# Side chains at the interface of a minibinder and a MarR regulator

A helical phenylalanine, flanked by prolines and charged residues, marked the binding site on this target, a MarR-family DNA-binding transcriptional regulator from Hyphomicrobiales. Every structure here, like every gain, loss and tie, was computed rather than measured.

Target sequence: MDHGTDVARRTRRIVDGRGNSAMKNVWRLNNIGRRMNEALRIFEGRIIELLRQEGHDELTVAHINLTRNLDEDGTRLVELARRATMTKQSMSELVDQVERIGLIAKRPDPSDGRAKLVCFTPRGFAWLEAFHRSLNIAESEMRETLGDTMVTLMIEQLAKYVEHKARGA

Starting minibinder, 68 residues: MTPEERAALAAFLDEAGRLERLIRGVEKLLERLEASGEPDQEDEQAYKDYLANLRRKLAEGKAAYARR

Folding the sequences together gives this model.
């Protein structure tokens, strides 16, 4: 017996004469921003899963996004917030959470004693190595799904777009 | 160069470049912390140990690629 869901799908297509509702939903669900967000969430979720397999179960996506903006020689808290498009207060709370975990530390900036430098600890650098491995695996899986040329092109074009807007801002 | 040789070179250059950037970053971080009177000796040694490990990995990677 063919299922009622198949008939329901054909019925919904036939009602495409009421397609203004279907078209409205398509623009919210099938646009570049929605697709990039969905793909990013899947990609980040895979990285978290791979990190857990290496025994790194301590960070959320928000914590990982903090680390993406942190230089290997340290980054001032204000600059870290700016890079992440976060308020200073929100970034400070995130930094405190990751510092309690032991992967970063706030230290005095020798060039400006009133500023705080956010740095990876040695354990934080070890985590960064695990993150790098997880990132490579997750990207390799995406390349298997989409093709090497396509992923390379996506990286290039997204980087180009981001760089263009940064200059135009 | 064969496609396999190009891929091996690219993978080697990517990893070596990454390790070199990390090494420079940790070196600069250690210099900044020593200038401020931080970290204490235990923290300083942990950074130095990590730096030595990075240098070892880079040297091993270069040797492995040279044997191809």
């Amino acid at each position: 017996m063919d299922h009622g869901t198949d008939v329901a799908r054909r019925t919904r297509r036939i009602v495409d004469g009421r397609g203004n509702s279907a078209m409205k939903n398509v623009w919210r669900l099938n646009n570049i921003g929605r697709r990039m967000n969905e793909a990013l969430r899947i990609f980040e979720g895979r990285i978290i899963e791979l990190l857990r397999q290496e025994g790194h179960d301590e960070l959320t996506v928000a914590h990982i996004n903090l680390t993406r903006n942190l230089d290997e020689d340290g980054t001032r808290l204000v600059e870290l917030a700016r890079r992440a498009t976060m308020t200073k207060q929100s970034m400070s709370e995130l930094v405190d959470q990751v510092e309690r975990i032991g992967l970063i530390a706030k230290r005095p900036d020798p060039s400006d004693g009133r500023a705080k430098l956010v740095c990876f600890t040695p354990r934080g650098f070890a985590w960064l190595e695990a993150f790098h491995r997880s990132l490579n695996i997750a990207e390799s899986e995406m390349r298997e799904t989409l093709g090497d040329t396509m992923v390379t092109l996506m990286i290039e074009q997204l980087a180009k777009y981001v760089e263009h807007k940064a200059r135009g801002a | 160069m064969t496609p396999e040789e190009r891929a091996a070179l690219a993978a080697f250059l990517d990893e070596a470049g990454r390790l070199e950037r990390l090494i420079r970053g940790v070196e600069k971080l250690l210099e900044r912390l020593e200038a401020s009177g931080e970290p204490d000796q235990e923290d300083e040694q942990a950074y130095k140990d990590y730096l030595a490990n990075l240098r070892r990995k880079l040297a091993e990677g270069k040797a492995a690629y040279a044997r191809r």

That phenylalanine, target F125, met L22, V26 and L29 from the binder's first helix and Y47 and Y50 from its second. Nearby, binder R18, R32 and D43 formed salt bridges with target E129, D73 and R107, respectively. Each step was made from, and compared with, the working design, meaning the best variant so far.

## 1. R32->H

R32->H scored about level with the starting design and was not kept. In the first helix, arginine had touched target L117 and held D73 through a salt bridge and a backbone hydrogen bond. Histidine exchanged these for contact with target P110, suggesting that the bridge was dispensable.

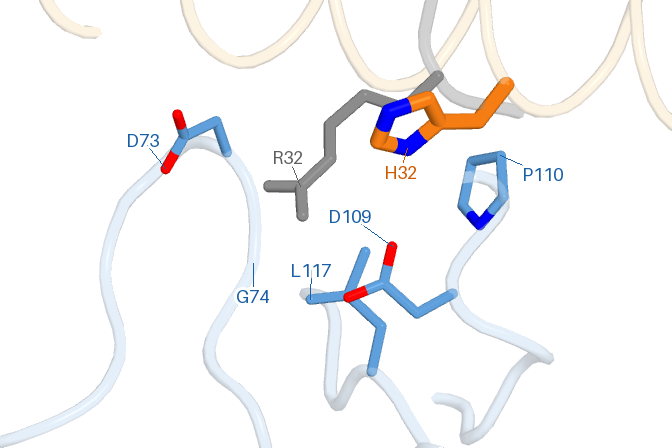
R32->H near target D73, P110 and L117, with the old side chain gray, the new one orange and target residues blue. Dashes in these pictures mark polar contacts in a single prediction; the text goes by what most predictions agree on, which may be fewer bonds.

## 2. Y50->W

In the second helix, Y50->W was computed to be neutral, so tyrosine stayed. Tryptophan lost the hydrogen bond to target E129 but lay against F125, A126 and E129. Its broader surface may have made up the difference.

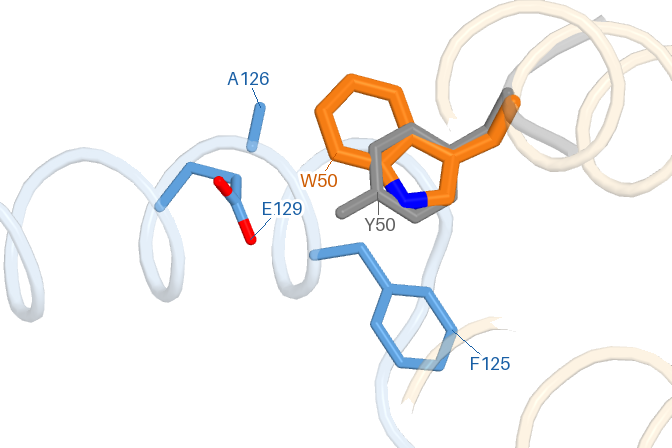
Y50->W beside target F125, A126 and E129.

## 3. L54->K

L54->K was expected neither to help nor to hurt and was set aside. This second-helix leucine had only grazed target E129, whereas lysine formed a salt bridge with it, and binder L22 traded target E72 for E129. The cost of drawing charges out of water may have offset the new pairing.

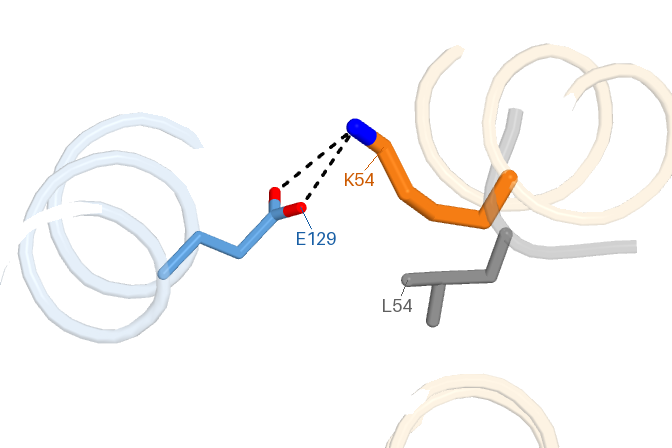
L54->K with target E129.

## 4. V26->Y

With V26->Y, the variant scored far below the working design. Valine had rested on target F125 from the first helix, and the tyrosine variant could not be placed reliably. A large ring probably did not fit in that space.

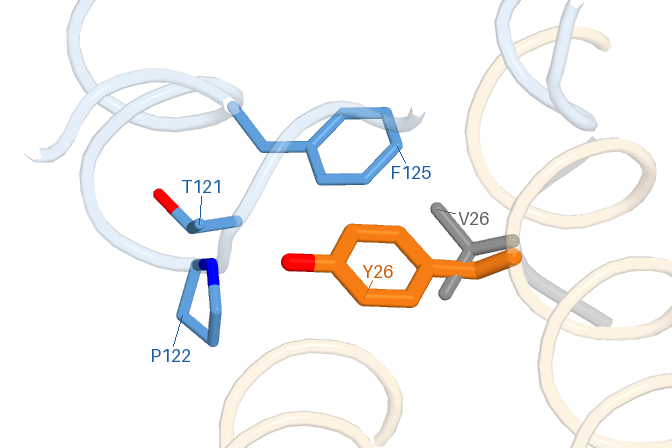
V26->Y near target T121, P122 and F125.

## 5. L29->K

L29->K was computed to be strongly unfavorable. This first-helix leucine had touched target D73, C119 and F125, and lysine left no dependable binding arrangement. Burying a charge against the cysteine and phenylalanine was a likely cost, despite the nearby aspartate.

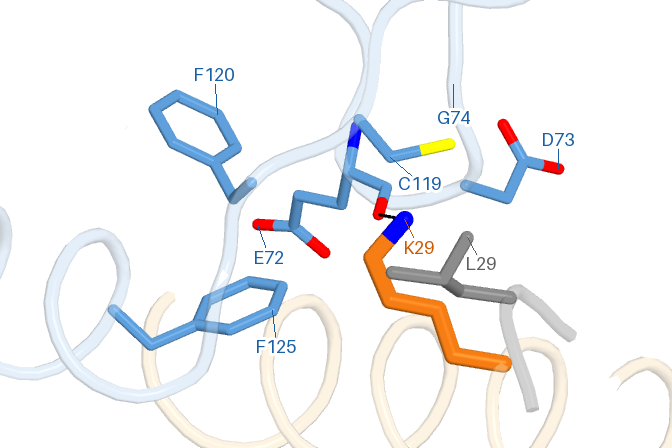
L29->K among target D73, C119 and F125.

## 6. G25->H/Y50->F/L54->H

Together, G25->H/Y50->F/L54->H were expected to hurt badly, and the binder's placement became uncertain. Binder G25 had skimmed target E72 and D73, so histidine may have crowded them. Y50 also lost the hydroxyl that bonded to target E129, and L54 changed beside it, leaving no single change to blame.

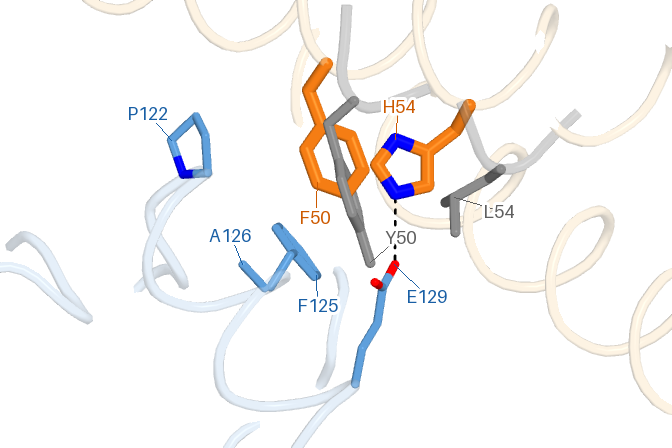
Y50->F/L54->H with target P122, F125, A126 and E129.

## 7. R32->I

R32->I scored above the working design and was carried forward. Like histidine earlier, isoleucine gave up target D73 and L117 for P110. The contacts alone did not explain why it fared better, though a branched hydrocarbon plausibly suited the nonpolar proline ring more than histidine did.

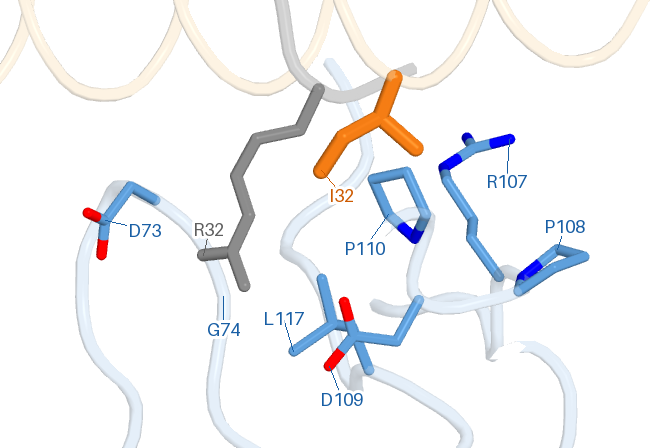
R32->I near target D73, P110 and L117.

## 8. E15->N/R18->G/Y47->R

The combination E15->N/R18->G/Y47->R was computed to be highly unfavorable. Asparagine lost a marginal contact with target H132, and glycine removed R18's bonds to target E129 and H132. Arginine at binder position 47 kept the hydrogen bond to target F120's backbone but left F125 and brought positive charge near R107. Both repulsion and lost contact could have contributed, despite a new hydrogen bond from binder D14 to target N136.

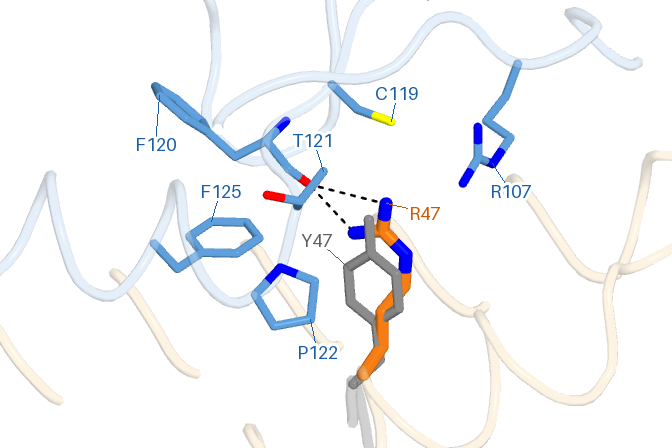
Y47->R beside target R107, F120, P122 and F125.

## 9. L29->K/L33->W/Y50->F

L29->K/L33->W/Y50->F scored far below the working design and yielded no trustworthy complex. The lysine, replacing a leucine against target C119 and F125, had already been damaging alone. Little could therefore be learned about the bulky tryptophan near target R107 or the missing tyrosine hydroxyl.

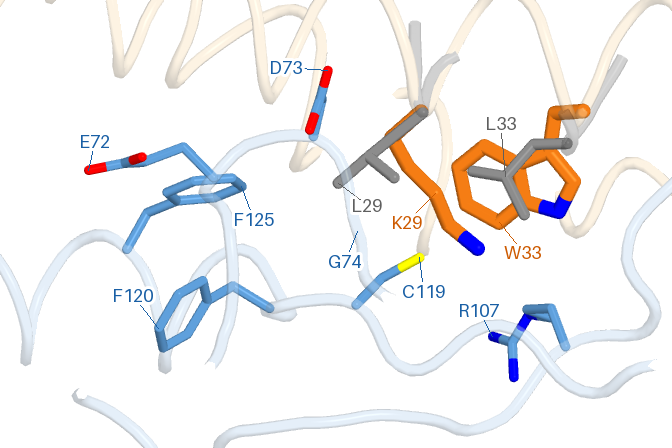
L29->K/L33->W with target D73, R107, C119 and F125.

## 10. Y47->L

No clear difference was computed for Y47->L, and tyrosine was retained. Leucine kept target P122 but lost contact with T121 and F125, along with hydrogen bonds to R107 and the F120 backbone. Binder L29 and I32 now touched target R107, perhaps compensating.

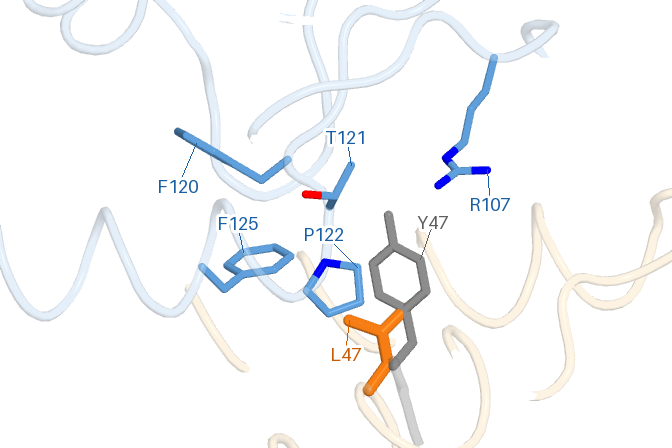
Y47->L near target R107, F120, P122 and F125.

## 11. R68->Q

R68->Q scored on a par with the working design and was not adopted. Neither side chain, at the binder's tail, made lasting contact with the target.

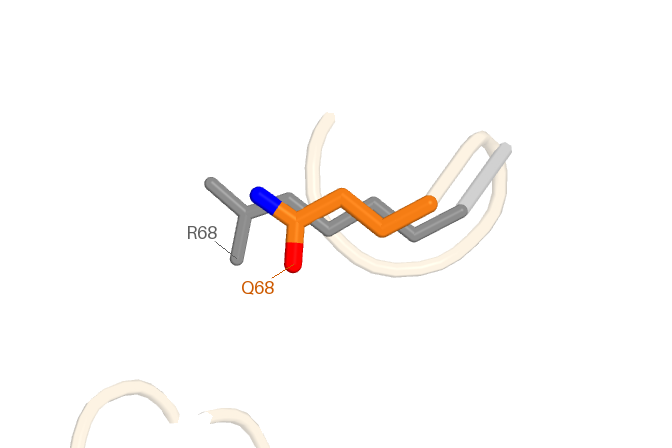
R68->Q, with no target residue near enough to draw.

## 12. L22->F/Y47->R/Y50->L

A large unfavorable effect was computed for L22->F/Y47->R/Y50->L, with no reliable placement of the binder. Each original residue had touched target F125. Reshaping so much of that ring's surroundings may have spoiled the fit, although the individual effects could not be separated.

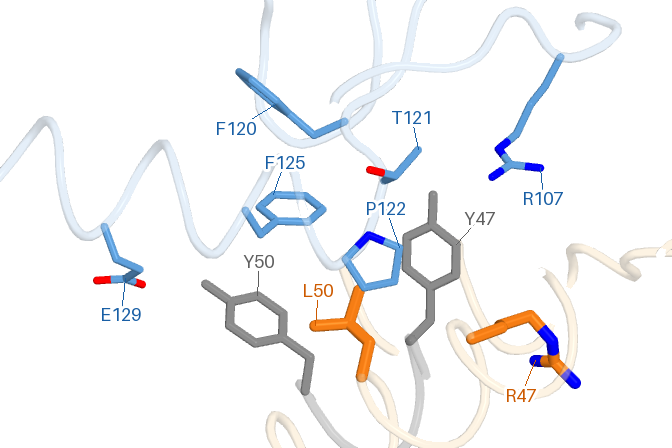
Y47->R/Y50->L, laid onto the earlier design's pose, with target R107, F125 and E129.

## 13. R21->K

R21->K was expected to make little difference, so arginine remained in the first helix. Lysine still touched target E72 but no longer formed the salt bridge, suggesting that this pairing contributed little.

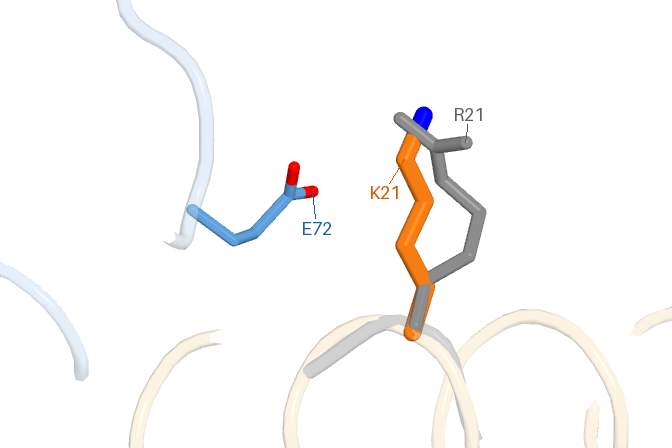
R21->K beside target E72.

## 14. G25->A/A46->E/Y47->L

G25->A/A46->E/Y47->L scored far below the working design. The new alanine pressed on target E72 and D73, glutamate and leucine both met target P122, and binder R18 lost its hydrogen bond to target H132. Since Y47->L alone had been neutral, the cost probably involved the other changes or their combination with it. Crowding at position 25 and charge against the proline were both plausible causes.

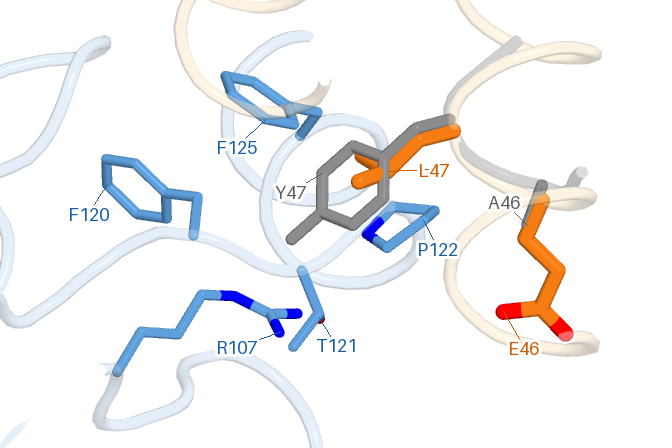
A46->E/Y47->L near target R107, P122 and F125.

## 15. R18->F

R18->F was expected to help greatly and joined I32 in the working design. Arginine's salt bridge to target E129 and hydrogen bond to H132 gave way to a ring lying against L128, E129 and H132. Binder D14 also gained hydrogen bonds to target H132 and N136. This stretch of target helix apparently suited aromatic packing, since even polar residues offer flat rings and carbon chains to lean on.

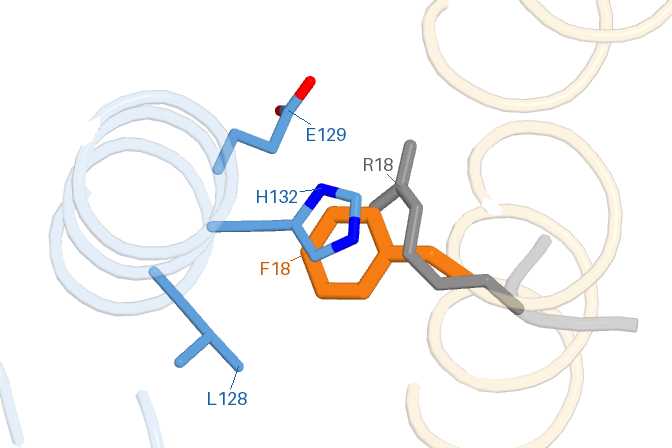
R18->F with target L128, E129 and H132.

## 16. F18->Q/G25->H/A46->Y

F18->Q/G25->H/A46->Y was computed to be very unfavorable, and no convincing complex emerged. Glutamine removed the ring beside target H132, while the other changes added bulk near target E72, D73 and P122. Lost packing, crowding or both could have been responsible.

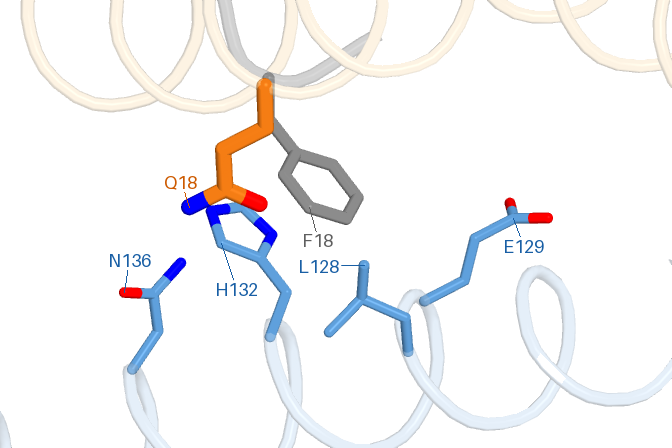
F18->Q, laid onto the earlier design's pose, with target L128, E129, H132 and N136.

## 17. E15->D

The shortening E15->D scored about even with the working design and was left behind. Either acid only brushed target H132 from the first helix, so there was probably little to gain or lose.

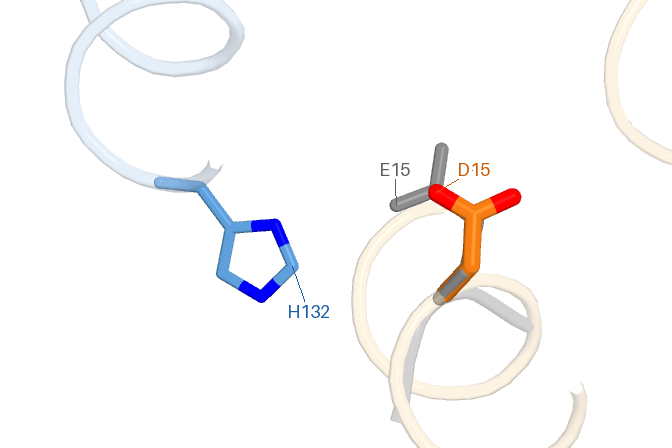
E15->D near target H132.

## 18. L29->E

L29->E was expected to hurt severely. Glutamate left target D73, stayed against C119 and F125, and even formed a salt bridge with R107. With lysine also unfavorable here, the likeliest reading was that this nonpolar patch tolerated neither charge.

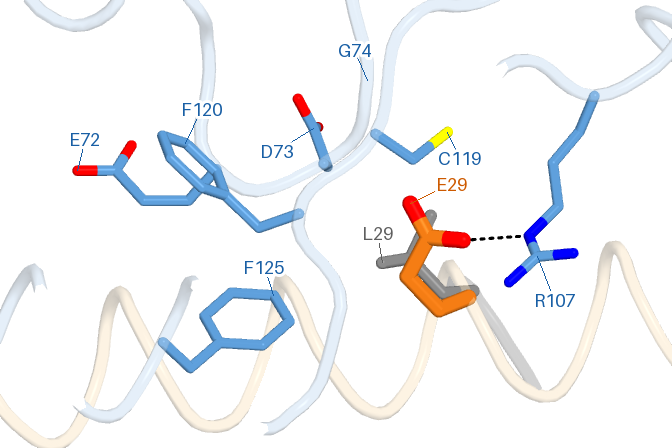
L29->E among target D73, R107, C119 and F125.

## 19. L29->I/E44->I/Y50->K

L29->I/E44->I/Y50->K was computed to be favorable, and all three changes were kept. Binder I29 lost target D73 but preserved nonpolar contact with C119 and F125, while position 44 had no persistent target contact before or after. Binder K50 still lay along target P122 and F125 and replaced tyrosine's hydrogen bonds with a salt bridge to E129. Lysine's carbon chain and charged tip may have suited that mixed surface, but no change was tested alone.

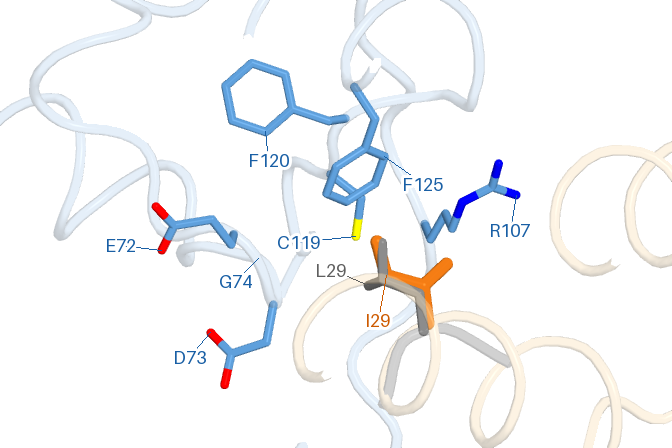
L29->I with target D73, C119 and F125.

## What this target wants from a binder

The best design came from step 19, carried R18->F/L29->I/R32->I/E44->I/Y50->K and scored far above the start, with a confidently predicted interface.

Final sequence: MTPEERAALAAFLDEAGFLERLIRGVEKILEILEASGEPDQEDIQAYKDKLANLRRKLAEGKAAYARR

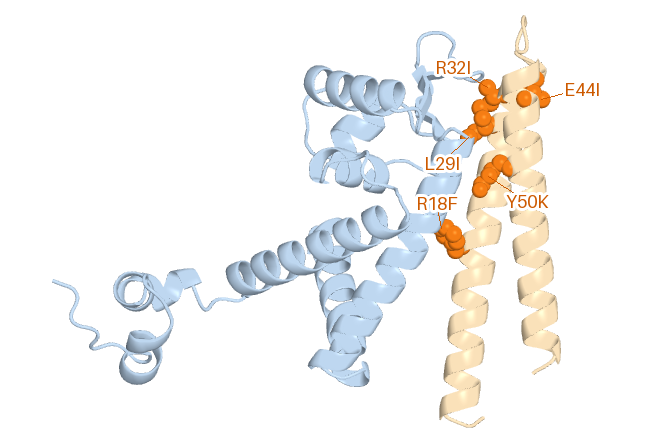
The final complex, with the target pale blue, the binder pale orange and side chains that differ from the start as orange spheres.

The predictions favored a nonpolar core around target F125 and C119, with leucine at binder position 22, compact valine at 26, and leucine or isoleucine at 29. On either side, they preferred packing to the original arginine salt bridges, with phenylalanine at 18 against target E129 and H132 and isoleucine at 32 against target P110.

On the binder's second helix, position 47 accepted tyrosine or leucine against target P122. Position 50 accepted side chains that reached both target F125 and E129: tyrosine, tryptophan or, in combination, lysine.

The clearest things to avoid were charge at binder position 29 and a large ring at 26. Enlarging G25 or A46, or placing arginine at 47 near target R107, also looked risky, though these were predicted to be unfavorable only in company with other changes and were never tried alone.